User: I have a nanobody modelled against the flagellar protein FlgN from a bacterium, and I want to understand what makes a design better against it. Residues are numbered sequentially along each chain, not by an antibody scheme. These are the starting sequences.
Target, FlgN: MASHSFTVPEPGAPAAVRPEGELLQRLLDLYREETEIYGRVLELSREQGRLVRAGSSLGDVRRVLEQKKKCLETISRLERMEQRNKQEWERRRHGFSRSGRLRLQQALDGVSGLIEEILACEEQNDMELIEQASAI
Starting nanobody: QVQLQESGGGLVQPGGSLRLSCAASGTISLSSAMGWYRQAPGKERELVASILFLDYTKYAESVEGRFTISRDNVKNTLYLQMNSLKPEDTAMYYCRDLIGGSWGQGTQVTVSS

A model of the two together, with the target as the first chain:
């Protein structure tokens, strides 16, 4: 249960409305961290493919899959932790500067690109397993 | 351990419409990155539409302009509105958590006269 105690506000601070720059920076920090973690997921997906092609043990492949799972769990936790900030941005977006909206859009484009690369890599990994199983 | 459940599939005539829903079971929230996939008989599963934070959406070229992905954060539900349906849209449709990798069990869409 979250505490309902008030922080002692600094006199003259607009505690009820957070400045755009602070909220924007918080969300940019989130997606910078996600970019780093998705980068690790992509590398792990590539390693998975190399291990399969090399005929490596199931233990080695399972270890890579467990590392990917931990990365994805971390991203899910970060997304949940920042849910209020994302909701606040959504409510206020029409009042934000074009430059701020563009910066966040560019960050989302970056994350989206990494997700697409991971999915393409996972598709290639799956195709390679099917080809190996189907060799005639 | 199913966390995602699709509904809203069915039989529809060409030119018709369907709305698919995907709900998380229990108290689990939908992730910020969700997608709809489909798999026609004898074909590979393909991404149809995806939605990220701020309703950042992308569509497969074959469905753009006819399908709309959306989410309702109050109901914690992902949707796929499918309009102007064609026989080529016949497939099993799945929702997917793109962050966690989880799949739903699927709902069948059949477009036939």
């Amino acid at each position: 249960m979250a505490s309902h105690s008030f922080t002692v506000p600094e006199p003259g601070a607009p505690a009820a409305v957070r400045p755009e720059g602070e909220l924007l920076q918080r969300l940019l920090d989130l997606y910078r961290e996600e970019t780093e973690i998705y980068g690790r997921v992509l590398e792990l997906s590539r390693e998975q493919g190399r291990l399969v092609r090399a005929g490596s043990s199931l233990g080695d492949v399972r270890r890579v899959l467990e590392q990917k799972k931990k990365c994805l769990e971390t991203i899910s936790r970060l997304e949940r932790m920042e849910q209020r900030n994302k909701q606040e941005w959504e409510r206020r977006r029409h009042g934000f500067s074009r430059s701020g909206r563009l910066r966040l859009q560019q960050a989302l484009d970056g994350v989206s690109g990494l997700i697409e690369e991971i999915l393409a890599c996972e598709e290639q990994n799956d195709m390679e397993l099917i080809e190996q199983a189907s060799a005639i | 351990q199913v966390q995602l459940q699709e509904s809203g599939g069915g039989l529809v005539q060409p030119g018709g419409s369907l709305r698919l829903s995907c709900a998380a079971s229990g108290t689990i929230s939908l992730s910020s990155a969700m997608g709809w996939y489909r798999q026609a008989p004898g074909k590979e599963r393909e991404l149809v539409a995806s939605i990220l934070f701020l309703d950042y959406t992308k569509y497969a070229e074959s469905v753009e302009g006819r399908f709309t992905i959306s989410r309702d954060n109050v109901k914690n539900t992902l949707y796929l509105q499918m309009n102007s349906l064609k026989p080529e849209d016949t497939a099993m449709y799945y929702c997917r958590d793109l962050i966690g990798g989880s799949w739903g069990q699927g709902t069948q869409v059949t477009v036939s006269s």
How does the starting design sit?

Model: It lies against a helical surface of FlgN, mostly through CDR2. Binder Leu52 packs on target Ser112, Phe53 on Tyr31 and Leu108, and Leu54 on Glu90 and Leu108. Binder Tyr56 hydrogen-bonds to target Asp109, and Lys58 forms a salt bridge with Glu116. One contact looks unfavorable: binder Asp55 lies close to target Glu90, and both are negative. All of this, structures and binding outcomes alike, comes from computation; none of it has been measured. This design is our first reference, and each step is compared with the reference of the moment.

User: The first step makes two replacements, Phe53Arg+Ile99Glu, one in CDR2 and one in CDR3. What happens?

Model: With Phe53Arg+Ile99Glu, predicted binding is reduced, so the reference stays as it was. Phe53 had packed on target Tyr31 and Leu108, while Ile99 made only light contact with Tyr38, Leu72, Ile75 and Ser76. Neither new side chain can be placed reliably in the model. Both replacements put a charge where a greasy side chain had been, which may be costly beside nonpolar target residues, but the pair doesn't show which one matters more.

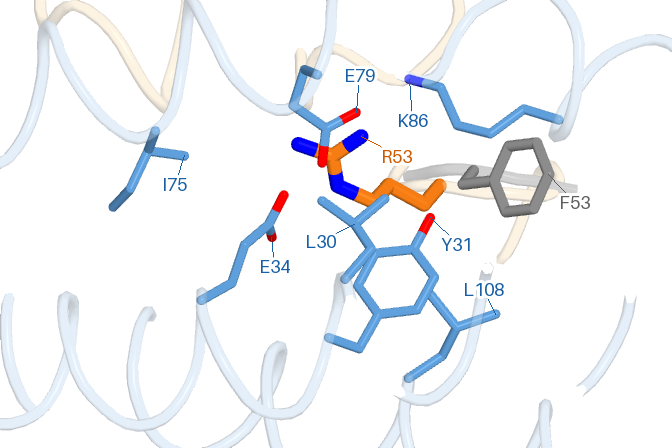
Phe53Arg, with the variant laid onto the earlier design's pose, near target residues Tyr31, Glu79 and Leu108; the old side chain is gray, the new one orange and the target's residues blue. Here and below, any dashes link polar atoms that lie close in one sampled model; a bond that most other predictions lack is treated as absent in the text.

User: Next, Phe53Pro alone. Does proline do any better or worse than phenylalanine there?

Model: Phe53Pro leaves predicted binding about the same, and the reference keeps Phe53. The aromatic ring's packing on target Tyr31 and Leu108 is given up, and the model offers no dependable position for the proline. Perhaps the ring contributes little overall here, since a smaller side chain that is still nonpolar ranks level with it.

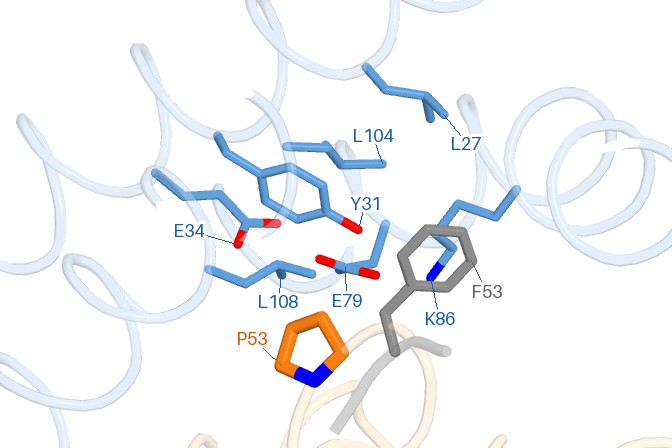
Phe53Pro, with target residues Tyr31, Lys86 and Leu108 among those drawn.

User: What about Tyr56Phe, also in CDR2? It removes only a hydroxyl group.

Model: Tyr56Phe is expected to be a weaker binder, and Tyr56 stays. In the reference, this tyrosine hydrogen-bonds to target Asp109. Phenylalanine keeps the ring but has no hydroxyl, so it can't make that bond with its side chain. Losing it is the likely reason for the drop, although the new ring's position is uncertain.

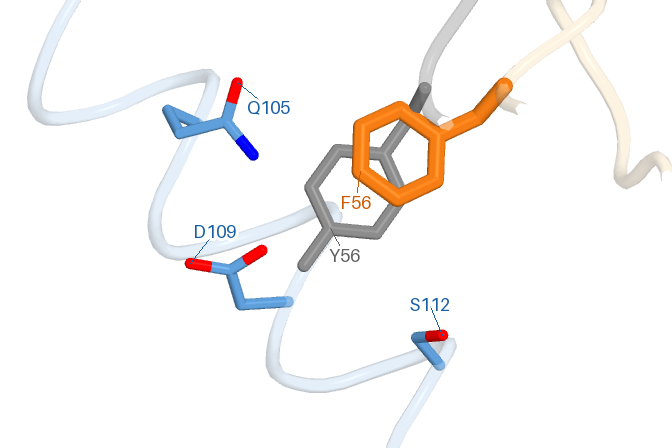
Tyr56Phe beside target residues Gln105, Asp109 and Ser112.

User: The following step moves to CDR3 with Arg96Val. How does that fare?

Model: Arg96Val ranks lower, so the arginine is kept. Arg96 only grazes target Leu119 and Glu122, and the valine has no trustworthy placement. One plausible cost is the loss of a positive charge near the negative Glu122, but so light a contact makes this a tentative reading.

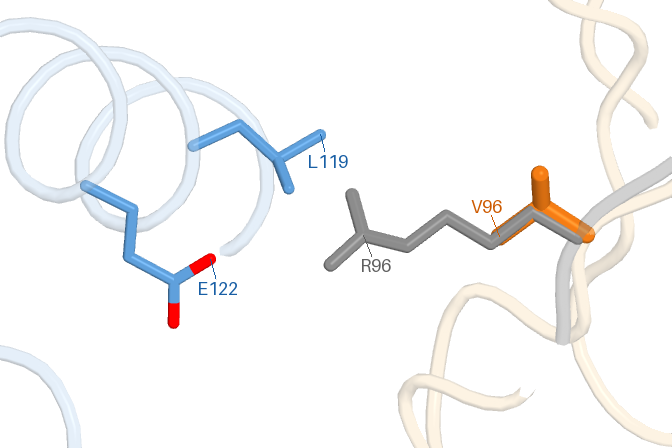
Arg96Val, with the variant laid onto the earlier design's pose, near target residues Leu119 and Glu122.

User: Then Ile99Phe, which keeps CDR3 greasy but adds an aromatic ring.

Model: For Ile99Phe, predicted affinity is lower, and Ile99 remains in the reference. The isoleucine lightly touches target Tyr38, Leu72, Ile75 and Ser76; where the phenylalanine would settle is unclear. Being nonpolar is evidently not enough at this position, and the larger ring may simply fit poorly.

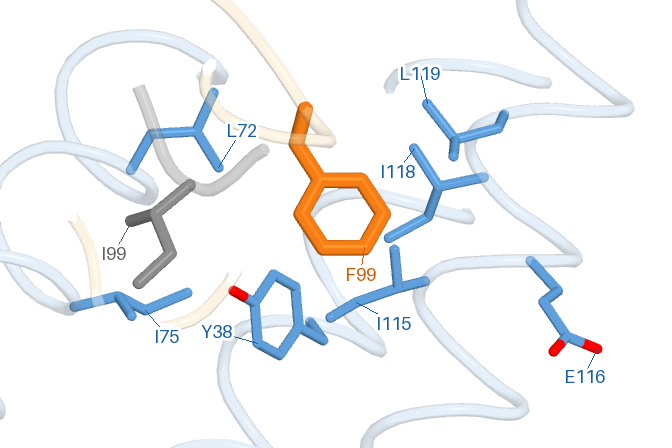
Ile99Phe, with the variant laid onto the earlier design's pose, near target residues Tyr38, Leu72 and Ile115.

User: In CDR1, the step is Ser32Gln. Both residues are polar, so what does the extra length do?

Model: Ser32Gln makes the modelled interface deteriorate, and Ser32 is retained. The serine has slight contact with target Glu79 and Lys86, and the model can't settle on a position for glutamine. These contacts don't explain the result; the added bulk could be a factor, but nothing here shows it directly.

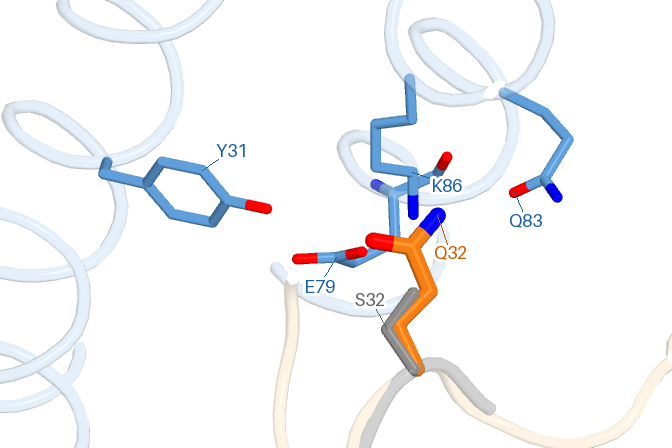
Ser32Gln, with the variant laid onto the earlier design's pose, near target residues Tyr31, Glu79 and Lys86.

User: Back in CDR2, how about Leu54Phe?

Model: Leu54Phe is expected to be a weaker binder, so Leu54 stays in place. The leucine packs on target Glu90 and Leu108, whereas the phenylalanine's pose can't be trusted. Both side chains are nonpolar, which points to size or shape as the likelier problem: the aromatic ring is bulkier than leucine.

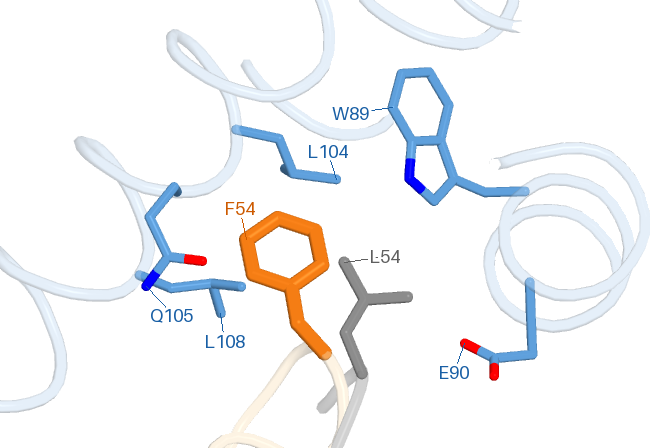
Leu54Phe, with the variant laid onto the earlier design's pose, near target residues Trp89, Glu90 and Leu108.

User: Now Ala33Asn in CDR1, which swaps a small nonpolar side chain for a polar one.

Model: With Ala33Asn, predicted binding is improved, and the replacement is carried forward in a new reference. Ala33 had no steady contact with the target, but Asn33 hydrogen-bonds to target Tyr38. That new polar contact is a reasonable explanation. Elsewhere, binder Phe53 now also packs on target Leu30, while binder Arg71 comes near target Lys86, a pairing of like charges that is unlikely to help.

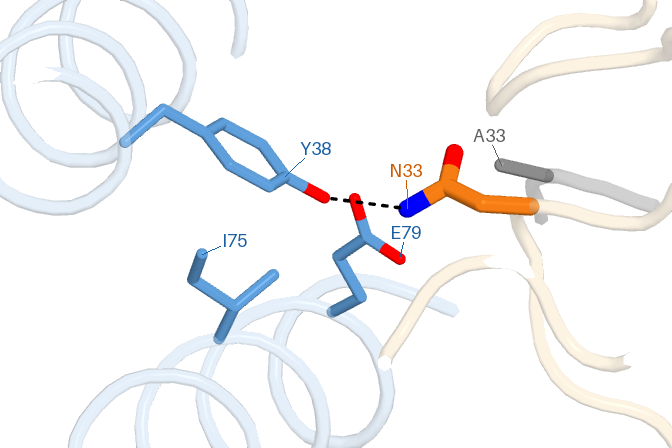
Ala33Asn beside target residues Tyr38, Ile75 and Glu79.

User: Starting from that Asn33 reference, the step is Ile99Leu. The two side chains are the same size, so does it matter?

Model: It does in the predictions: Ile99Leu ranks higher and joins Asn33 in the reference. Ile99 was packing on target Leu72, and Leu99 packs on Tyr38, Leu72 and Ile115. Since the two are equally greasy, the different branching probably lets leucine reach more of this nonpolar patch.

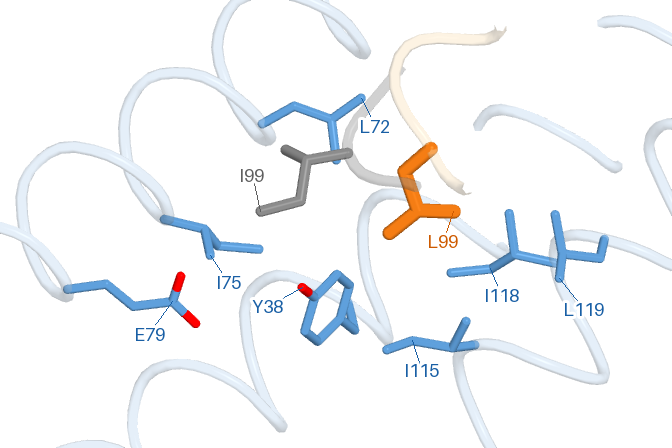
Ile99Leu among target residues including Tyr38, Leu72 and Ile115.

User: The next step pairs Ser32Tyr+Lys58Asn, in CDR1 and CDR2. What is the outcome?

Model: Ser32Tyr+Lys58Asn is expected to be a much weaker binder, and neither replacement is kept. In this reference, Ser32 hydrogen-bonds to target Glu79 and Lys58 forms a salt bridge with Glu116. Neither new side chain has a reliable position. Asparagine is uncharged and can't replace the salt bridge, which may account for part of the loss, but the step doesn't separate the two effects.

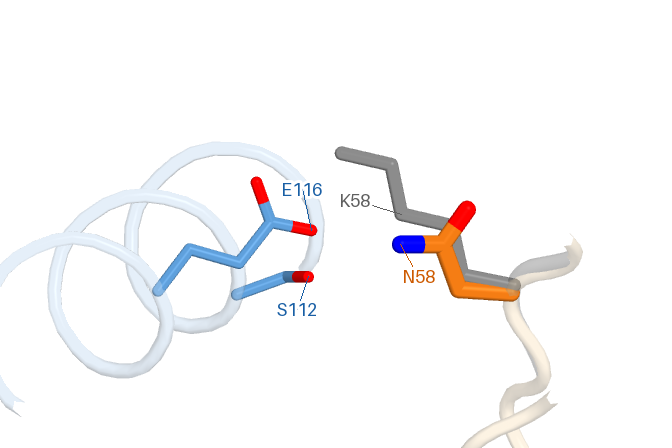
Lys58Asn, with the variant laid onto the earlier design's pose, near target residues Ser112 and Glu116.

User: Here Phe53Arg is tried by itself, against the reference with Asn33 and Leu99. How does it do?

Model: Phe53Arg alone gives a much lower predicted affinity, so Phe53 remains. Oddly, the new contacts look rich. Phe53 had packed on target Leu30, Glu79, Glu82 and Lys86; Arg53 forms salt bridges with Glu34 and Glu79, hydrogen-bonds to Tyr38, and packs on several residues, including Tyr31 and Leu108. Binder Leu54 does lose its packing on target Leu27, yet the contacts as a whole don't explain so large a drop. A longer list of contacts is no guarantee of a better prediction.

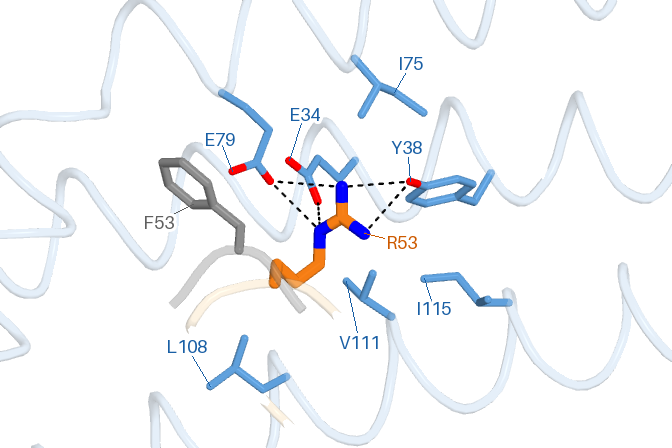
Phe53Arg among target residues including Glu34, Tyr38 and Glu79.

User: And Leu52Tyr, in the same loop?

Model: Leu52Tyr improves the modelled interface, and Tyr52 enters the reference alongside Asn33 and Leu99. Old and new side chains both pack on target Ser112 and Ile115, so the gain doesn't show in this residue's own list of partners. The tyrosine's larger aromatic surface may cover them better. Nearby, binder Lys58 also gains a hydrogen bond to Ser112 and packs against it.

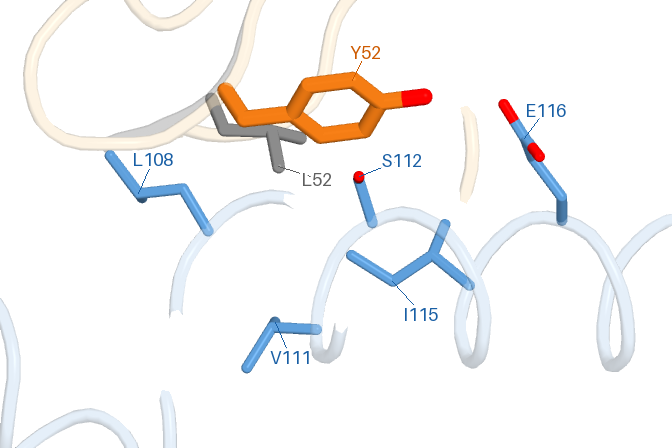
Leu52Tyr near target residues Ser112, Ile115 and Glu116.

User: With Tyr52 in place, Ser32Leu is the next replacement. What does the model say?

Model: Ser32Leu reduces predicted binding, and the reference keeps Ser32. The serine's hydrogen bond to target Glu79 gives way to leucine packing on that same residue. Trading a polar contact for a greasy one beside a charged side chain is a likely cost. Binder Glu44 also ends up near target Glu123, another pairing of like charges.

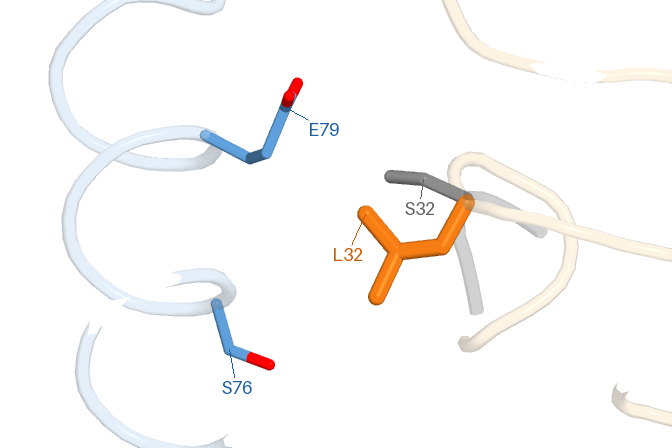
Ser32Leu beside target residues Ser76 and Glu79.

User: Then Lys58Leu, on the same reference.

Model: Lys58Leu ranks far lower, so the lysine stays. Lys58 forms a salt bridge with target Glu116, and it both hydrogen-bonds to and packs on Ser112. The leucine has no dependable placement, and it carries no charge to pair with Glu116. That missing charge is the most likely reason, and this time no second replacement clouds the comparison.

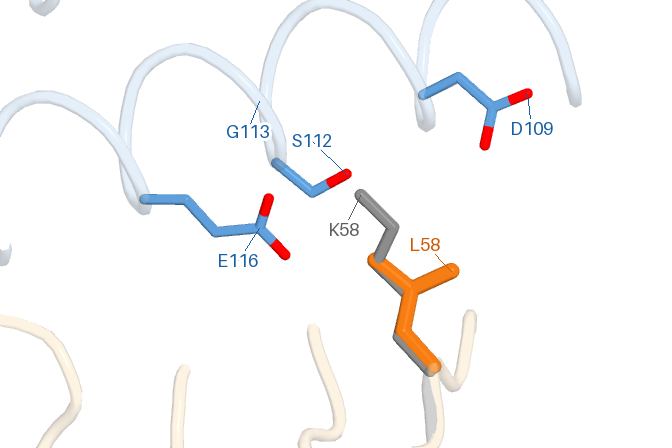
Lys58Leu, with the variant laid onto the earlier design's pose, near target residues Asp109, Ser112 and Glu116.

User: Now a pair, Ser32Leu+Phe53Pro, still against the reference with Asn33, Tyr52 and Leu99.

Model: Ser32Leu+Phe53Pro is expected to be a stronger binder, and both replacements are carried forward. Leu32 packs on target Glu79 in place of the serine's hydrogen bond. Pro53 packs only on Tyr31, where Phe53 had also touched Leu30, Glu79 and Lys86. Binder Asn33 gains packing on Ile115. Ser32Leu alone ranked lower on this same reference, so the gain depends on having Pro53 present. Whether Pro53 would do as well without Leu32 is untested here, and the contacts don't settle it.

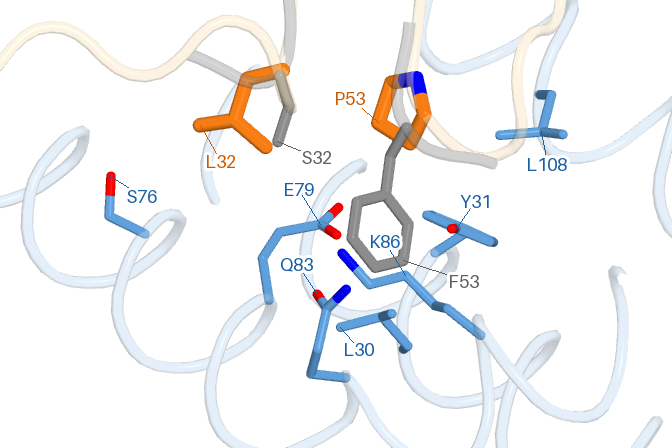
Ser32Leu+Phe53Pro, with target residues Tyr31, Glu79 and Lys86 among those drawn.

User: So which design ends up best, and how does it compare with the start?

Model: The best is that last reference, carrying Ser32Leu, Ala33Asn, Leu52Tyr, Phe53Pro and Ile99Leu. Its predicted affinity is much higher than the starting design's, and its interface is modelled with confidence.
Final nanobody: QVQLQESGGGLVQPGGSLRLSCAASGTISLSLNMGWYRQAPGKERELVASIYPLDYTKYAESVEGRFTISRDNVKNTLYLQMNSLKPEDTAMYYCRDLLGGSWGQGTQVTVSS

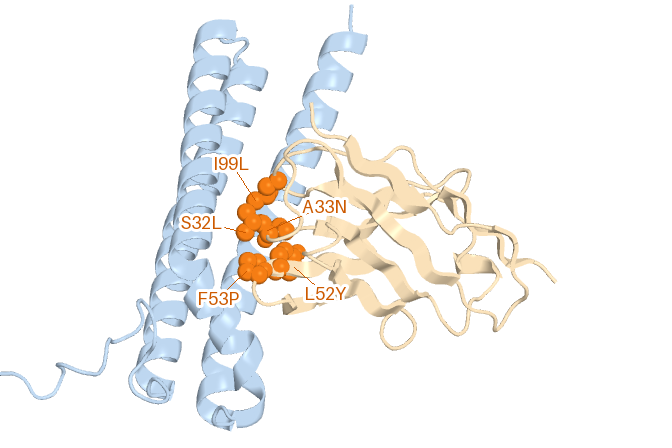
The whole final complex, with the target in pale blue, the binder in pale orange, and the side chains that differ from the start as orange spheres.

User: What does this target want from a binder, then?

Model: The predictions favor a CDR2 that mixes polar anchors with nonpolar packing. Position 58 wants a positive charge facing target Glu116: leucine there is far worse, and asparagine was too, though alongside another replacement. Position 56 wants tyrosine, hydroxyl included, for target Asp109. Position 54 favors leucine over the bulkier phenylalanine, and position 52 favors tyrosine over leucine against Ser112 and Ile115.

In CDR3, position 99 wants leucine, which suits the patch around target Tyr38, Leu72 and Ile115 better than isoleucine; phenylalanine did worse than isoleucine. Arg96 is also worth keeping over valine, though its contacts are light. In CDR1, asparagine at 33 adds a useful hydrogen bond to Tyr38.

Positions 32 and 53 call for more caution. Leucine at 32 is favored only together with proline at 53; on its own it ranks below serine, as glutamine does. Proline at 53 matched phenylalanine in the starting design, while arginine there is best avoided, however attractive its contacts look. Also avoid trading the Lys58 charge for a neutral side chain, or assuming that a bigger ring packs better. Finally, binder Asp55 and Glu44 still lie near target Glu90 and Glu123. Those like-charge pairs look unfavorable, but no replacement at either position has been tried.